User: The target is an ABM domain-containing protein from Gammaproteobacteria.

Target sequence: MNQTNTVFEILKWKSKSEVSDEQMISAVNVMVADLTTLQGFLNQTLYKDSNGFWVDVYYWETEQNAHDSNGAMADKASFKDLMGLTRA

Starting nanobody, numbered sequentially along the chain: QVQLQESGGGSVQAGGSLRLSCVASGSTSSIYLTDWYRQAPGKQRELVAGIFSNGATFYGDFVKGRFTISRDNAKNTVYLQMDSLKPEDTAVYYCAAALRTGNIIDFGYWGHGTQVTVSS

Folding the sequences together gives this model.
Amino acid sequence: MNQTNTVFEILKWKSKSEVSDEQMISAVNVMVADLTTLQGFLNQTLYKDSNGFWVDVYYWETEQNAHDSNGAMADKASFKDLMGLTRA
Amino acid sequence: QVQLQESGGGSVQAGGSLRLSCVASGSTSSIYLTDWYRQAPGKQRELVAGIFSNGATFYGDFVKGRFTISRDNAKNTVYLQMDSLKPEDTAVYYCAAALRTGNIIDFGYWGHGTQVTVSS
């Protein structure tokens, strides 16, 4: 019986007053739609913690799948738009 | 924790070139992403370029092949080579980083900025 070695990554960034919760959630959801097209993408869950940080958890079938997503998403408008909001 | 210091800004005539440097110190082996942003007066900050620790690169749409991001790991330095500069490239350029510790990638590390002025 083969066992799956599911991996996860946690992305954390500070919330900003000029970016509403709804705007951030929408931008994340648009990027996740593109992620669903990538090999090995399993799931994503977005949280906002009590200290004012967004915490975005991504699950992949393998570490290599997660690693490869950086290149695959690099030219996507959804990724670039989200980067603008997390770095604003 | 890392500290980022930009350098290489200055004044140049249109059509000229500059190379910006972003030198990192501190927990530099934890760097997952280094990226550049720019902000002109009265405008929103915009993505210029980024490089992931695995070497993948990305560029803002306005770059159109004029800028190249690269990294020298021995010097903990990320470069932004800017060619064919135009007056609209005039801005303060900021280096930023995201750090990986275990499975956590923490965004929010910024340099102080370096001014680039392109005159016609």

Expert: All structures and outcomes here come from computational prediction, and none has been tested experimentally.

User: I'm tempted to drop the F58→L, N103→L and F107→L variant from the panel. Would that mean missing a better binder?

Expert: No, drop it; predicted binding declines sharply from the starting design, our template. In CDR3, F107 rests against the target's L11, W13 and M83, and leucine keeps only W13 of these, though it gains a backbone hydrogen bond to the target's R87. In CDR2, L58 trades the target's F79 for M83, while L103 keeps the old contacts. Smaller side chains may fill these hydrophobic patches less well.

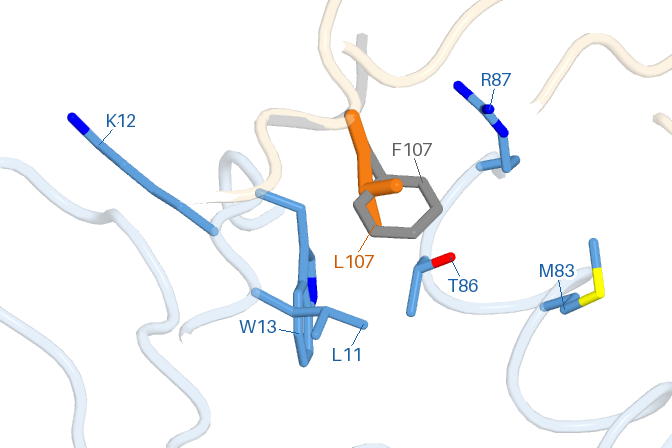
F107→L, old side chain gray and new orange, with target residues including L11, W13, M83 and R87 in blue. These views use one predicted model apiece and draw its polar contacts as dashes; the text follows the consensus of the predictions, so the two can differ.

User: Does combining N54→L, A97→D and A98→D weaken or strengthen binding?

Expert: It greatly weakens predicted binding, leaving no reliable pose. In the template, CDR2's N54 hydrogen-bonds to the backbone of the target's H67, which a leucine side chain cannot do. CDR3's A97 bonds through its backbone to the target's R87, and A98 lies nearby. The new aspartates might disturb that arrangement, but their effect cannot be separated from the leucine's.

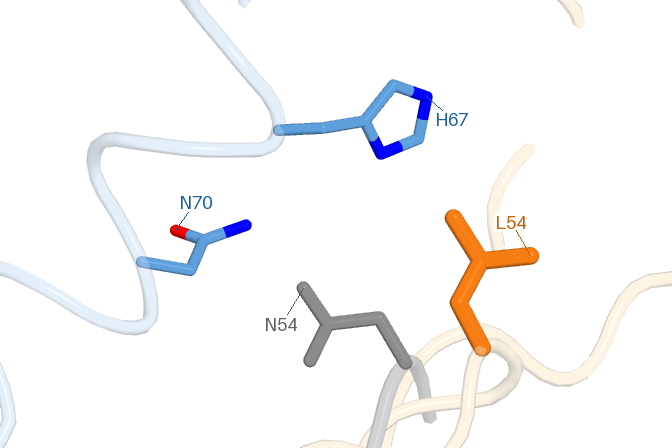
N54→L beside the target's H67 and N70.

User: Is this binder improved by Y32→S?

Expert: It appears not; predicted binding worsens. CDR1's Y32 hydrogen-bonds to the target's N70, whereas serine, probably too short, finds no lasting partner. The binder's N54 also loses its bond to the target's H67, and a new backbone bond from F107 to the target's R87 does not compensate.

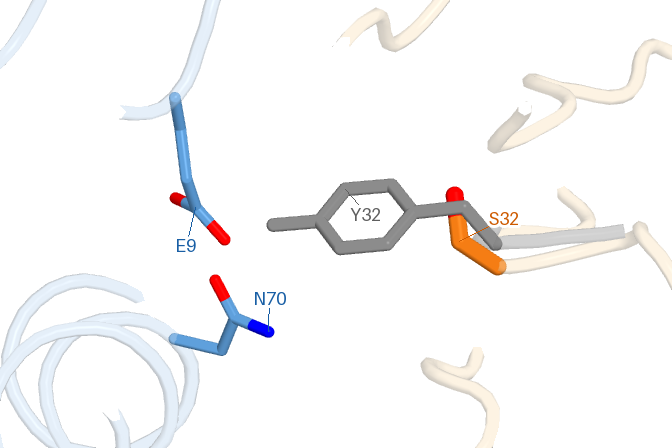
Y32→S with the target's E9 and N70.

User: Should I prioritize F52→L with A56→G and Y59→W when choosing which binders to make?

Expert: No, deprioritize it; predicted binding falls steeply, and the complex cannot be placed with confidence. These CDR2 residues face the target's helices: F52 lies against N70 and F79, A56 touches N70, and the backbone of Y59 bonds to K80. Shrinking the first two may remove support there, though no substitution is isolated.

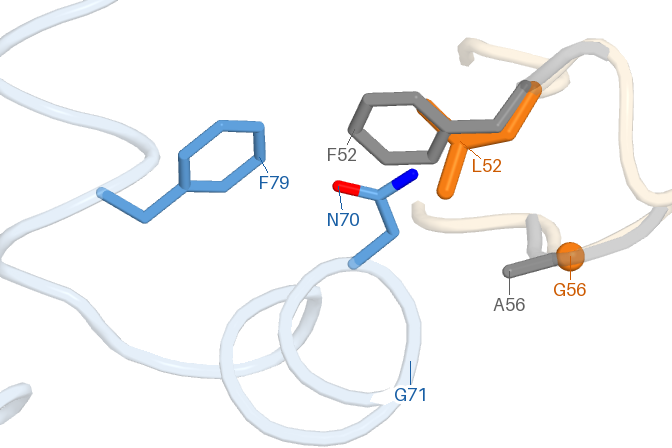
F52→L and A56→G, overlaid on the template's pose, with the target's N70, G71 and F79.

User: Would I miss a better binder by dropping the A98→V, R100→T and F107→Y variant?

Expert: No, drop it; it is predicted to bind far worse, with no dependable pose. Threonine cannot reproduce R100's salt bridge to the target's E9, and tyrosine brings a polar hydroxyl to the hydrophobic patch that F107 occupies. Either could matter, as could valine's extra bulk in CDR3.

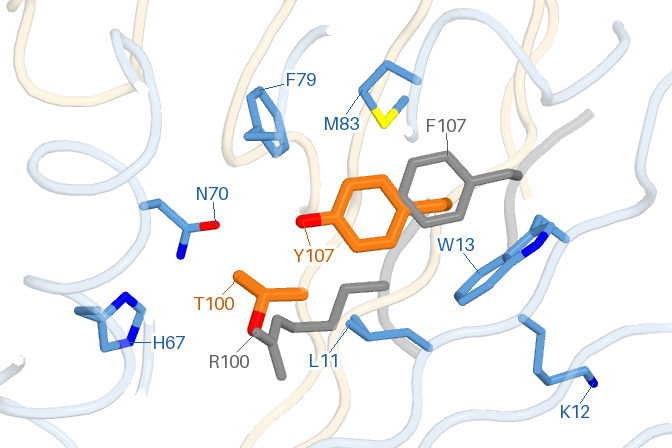
F107→Y and R100→T with target residues including L11, K12, W13 and M83.

User: Does Y32→R weaken or strengthen binding to the target?

Expert: It weakens it in the prediction. Arginine forms a salt bridge with the target's E9, and the backbones of the binder's R45 and F107 gain bonds to the target's K16 and R87. Yet, as with serine, the bonds from position 32 to the target's N70 and from N54 to its H67 disappear. That shared loss suggests tyrosine helps hold CDR1 and CDR2 against this helix.

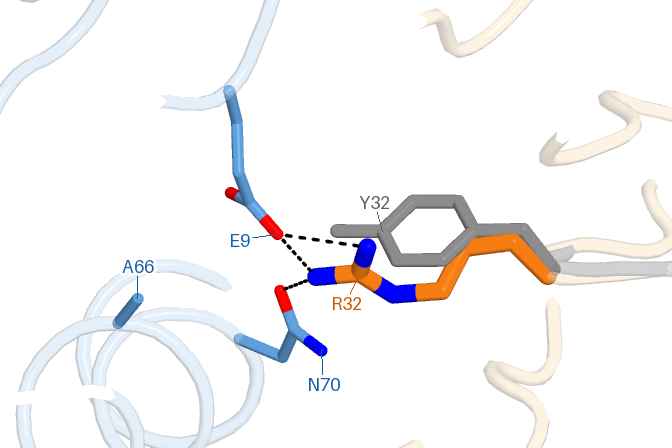
Y32→R with the target's E9, A66 and N70.

User: Is the binder improved by N103→L alone?

Expert: It appears not; computed binding worsens. Like asparagine, leucine touches the target's F8 and pairs its backbone with the target's I10, so the contacts don't explain the decline. This substitution may account for part of the first step's larger loss.

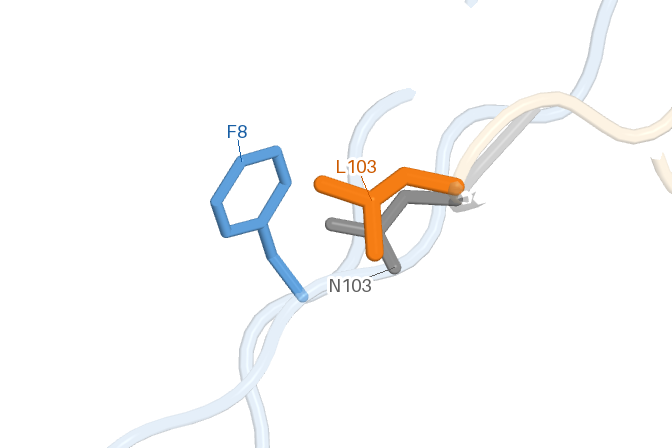
N103→L beside the target's F8.

User: Should I prioritize Y109→D?

Expert: There is no particular reason to; predicted binding is about unchanged. Both side chains only graze the target's R87 from CDR3, and the added negative charge makes no salt bridge. The template stays as it is.

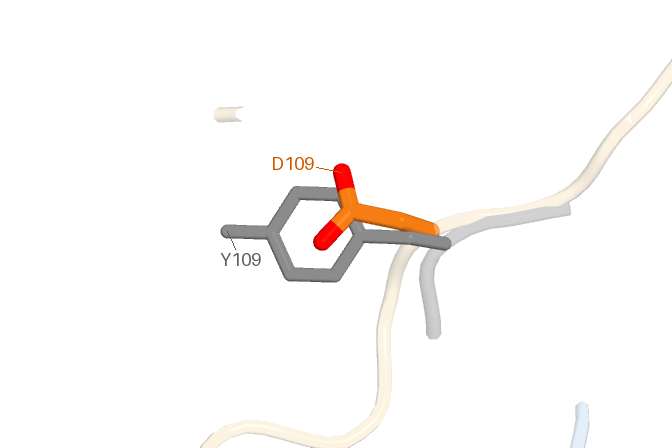
Y109→D, with no target residue close enough to be drawn.

User: I'm tempted to drop the F52→D, Y59→A and A97→F variant. Would I miss a better binder?

Expert: No, drop it; predicted binding declines heavily, and no trustworthy pose emerges. Aspartate puts a charge where F52 meets the target's hydrophobic F79. Y59 and A97 bond to the target through their backbones, which such large changes in size could shift. Any of these might be responsible.

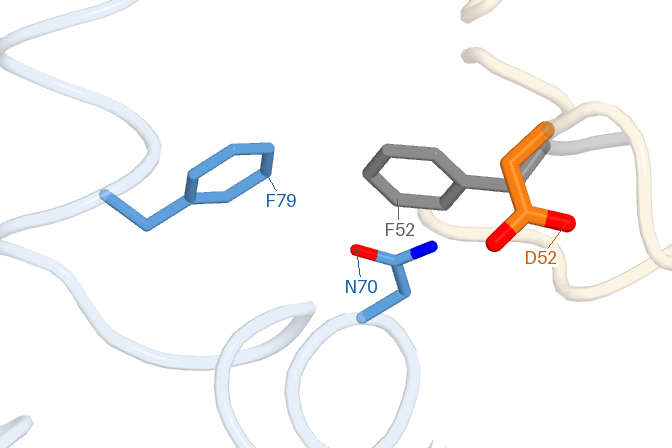
F52→D, overlaid on the template's pose, with the target's N70 and F79.

User: Does T57→I weaken or strengthen binding?

Expert: It strengthens predicted binding, and this variant becomes the template. The CDR2 residue only brushes the target's A74 before and after, while the binder's R100 gains packing against the target's E9. The contacts offer little explanation; isoleucine may act indirectly by steadying CDR2.

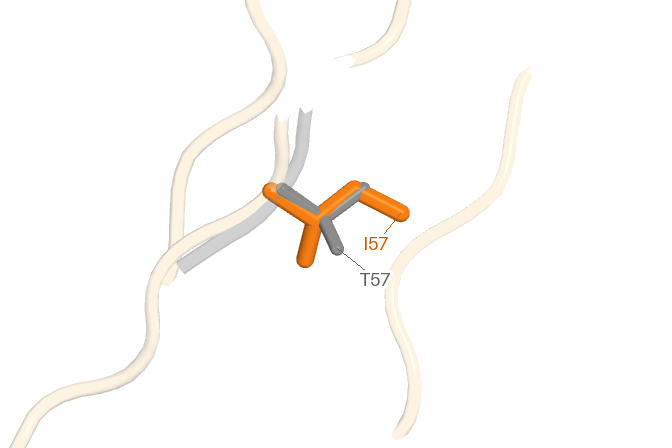
T57→I, with no target residue near enough to be shown.

User: Is this template improved by F52→Q, Y59→R and Y109→H together?

Expert: It appears not; modelled binding is far worse, and the pose is uncertain. Glutamine removes the ring that F52 sets against the target's N70 and F79, and arginine brings positive charge near the target's K80. These seem likelier causes than position 109, which tolerated aspartate.

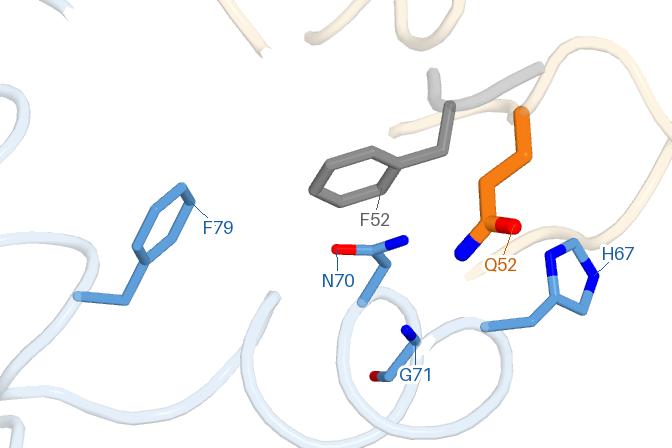
F52→Q with the target's H67, N70, G71 and F79.

User: Should I prioritize S30→N with A56→P and G108→D?

Expert: Yes, prioritize it; predicted binding rises, and all three join I57 in the template. G108 had no stable contact, but D108 hydrogen-bonds to the backbone of the target's K14, extending CDR3's hold along that strand. P56 keeps alanine's contact with the target's N70 and adds G71, perhaps also stiffening CDR2, and the binder's N54 gains a hydrogen bond to N70. Position 30 in CDR1 still has no steady partner. The credit belongs to the combination.

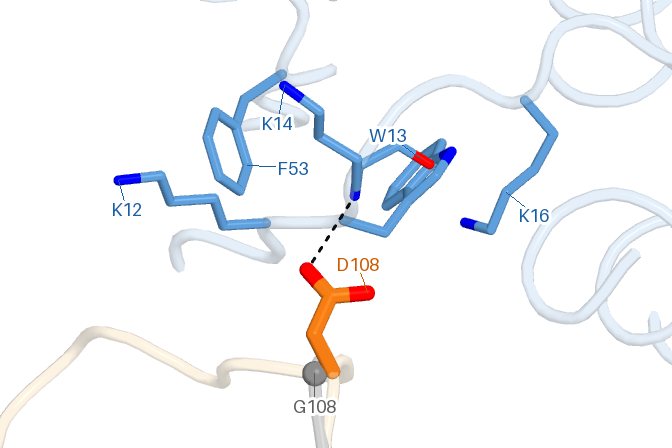
G108→D with the target's K12, W13, K14, K16 and F53.

User: If I drop A97→G from the panel, would I miss a better binder?

Expert: No, it is predicted to bind about the same, so the template keeps alanine. The hydrogen bond to the target's R87 comes from the binder's backbone, and glycine preserves it.

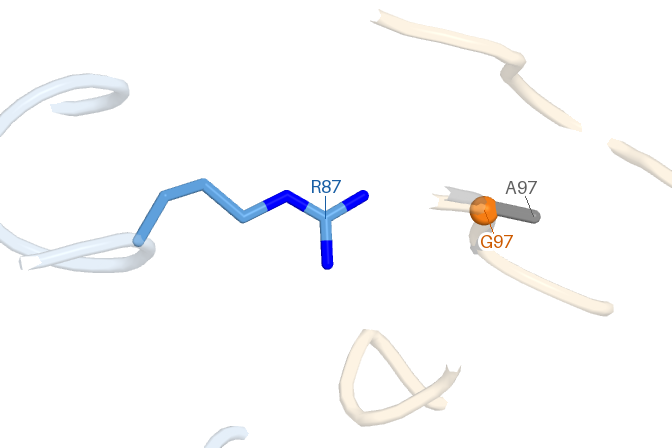
A97→G beside the target's R87.

User: Does combining F52→W, F58→L and A96→S weaken or strengthen binding?

Expert: It weakens computed binding. Tryptophan retains packing with the target's N70 and F79, reaches A74 and adds a hydrogen bond to N70. L58 still meets the target's A74 and F79, position 96 remains marginal to its R87, and the binder's Y37 gains a bond to the backbone of the target's M83. The contacts don't account for the loss, a reminder that more of them need not mean a better fit.

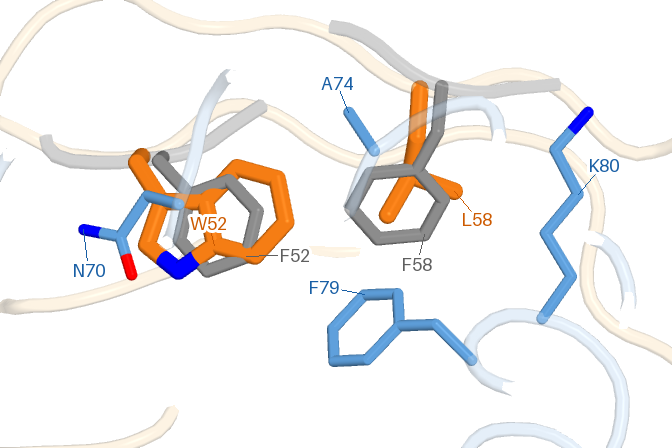
F52→W and F58→L with the target's N70, A74, F79 and K80.

User: Is the binder improved by I104→P?

Expert: It appears not; predicted binding worsens greatly, and no convincing pose remains. I104 lies against the target's I10, between N103 and I105, whose backbones pair with the target's strand. Proline lacks an amide hydrogen and restricts the backbone, so it probably disrupts that pairing.

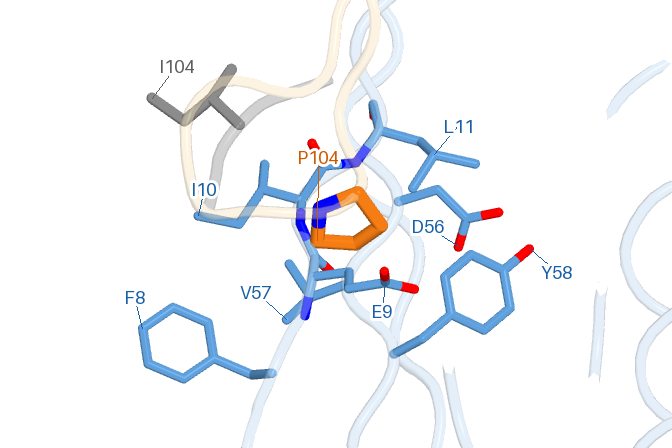
I104→P, overlaid on the template's pose, with target residues including F8, E9, I10 and L11.

User: Should I prioritize N54→T?

Expert: No, deprioritize it; predicted binding falls sharply, without a reliable pose. In this template, N54 hydrogen-bonds to the target's H67 backbone and to N70, which it also rests against. Threonine is polar but shorter and branched, and probably cannot span both partners. The earlier failure of the variant carrying leucine here is consistent with a need for the amide.

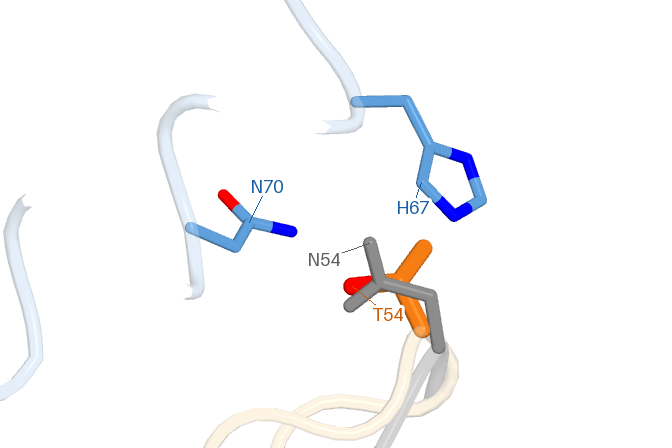
N54→T, overlaid on the template's pose, with the target's H67 and N70.

User: I'm tempted to drop the F52→S, Y59→F and I105→L variant. Would that mean missing a better binder?

Expert: No, drop it; expected binding declines steeply, and its placement is unresolved. Serine gives up F52's ring, while Y59→F removes only a hydroxyl. I105 pairs its backbone with the target's I10 and K12 and leans on L11, and leucine is less inclined to form a strand. The individual effects are unknown.

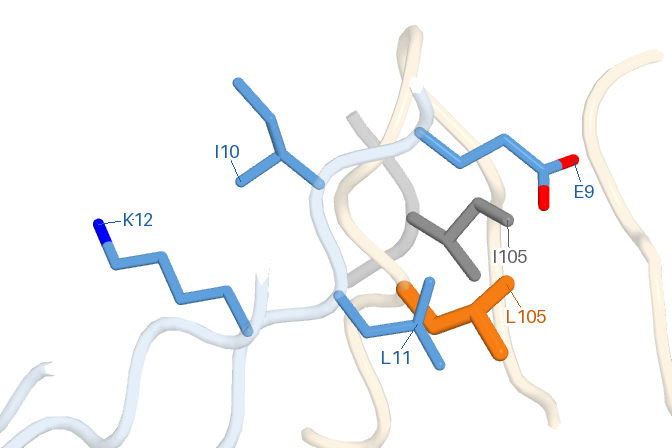
I105→L, overlaid on the template's pose, with the target's E9, I10, L11 and K12.

User: Does combining Y32→G, D35→E and A98→D weaken or strengthen binding?

Expert: It greatly weakens predicted binding, again with no credible pose. Glycine cannot make Y32's bond to the target's N70. In CDR1, glutamate keeps D35's charge but may be too long for its salt bridge with the target's R87, and D98 adds another acid nearby. Only position 32 has shown sensitivity on its own; the other two are not isolated.

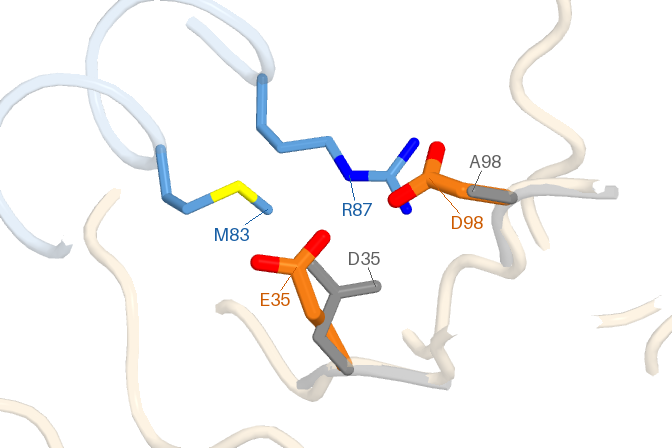
D35→E and A98→D, overlaid on the template's pose, with the target's M83 and R87.

User: Which design comes out best, and what does this target want from a binder?

Expert: The best carries S30→N, A56→P, T57→I and G108→D. It is predicted to bind far better than the start, with a confidently modelled interface.

Its sequence is: QVQLQESGGGSVQAGGSLRLSCVASGSTSNIYLTDWYRQAPGKQRELVAGIFSNGPIFYGDFVKGRFTISRDNAKNTVYLQMDSLKPEDTAVYYCAAALRTGNIIDFDYWGHGTQVTVSS

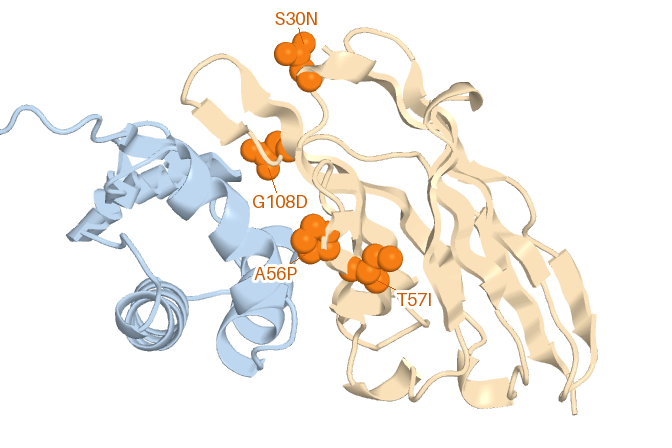
The whole final complex, target pale blue and binder pale orange, with side chains that differ from the start as orange spheres.

The predictions favor a CDR3 that pairs backbone to backbone with the target's strand at I10 and K12. That stretch has asparagine at binder position 103, strand-forming isoleucines at 104 and 105, and phenylalanine at 107 against the target's L11, M83 and R87. The binder's R100 and D108 flank it, engaging the target's E9 and K14 backbone.

Along the target's helices, they favor Y32 and N54 as hydrogen-bonding partners for its N70 and H67, and phenylalanines at 52 and 58 against its F79, with P56 and I57 between them. The binder's D35 and D61 offer negative charges to the target's R87 and K80, and its framework residues Y37, W110 and L47 rest against those same basic side chains.

The clearest things to avoid are proline at 104, threonine at 54, leucine at 103, and serine or arginine at 32. Every variant replacing F52, F58 or F107 also fares worse in the predictions, though always alongside other substitutions. Glycine at 97 and aspartate at 109 appear tolerated but bring no predicted gain.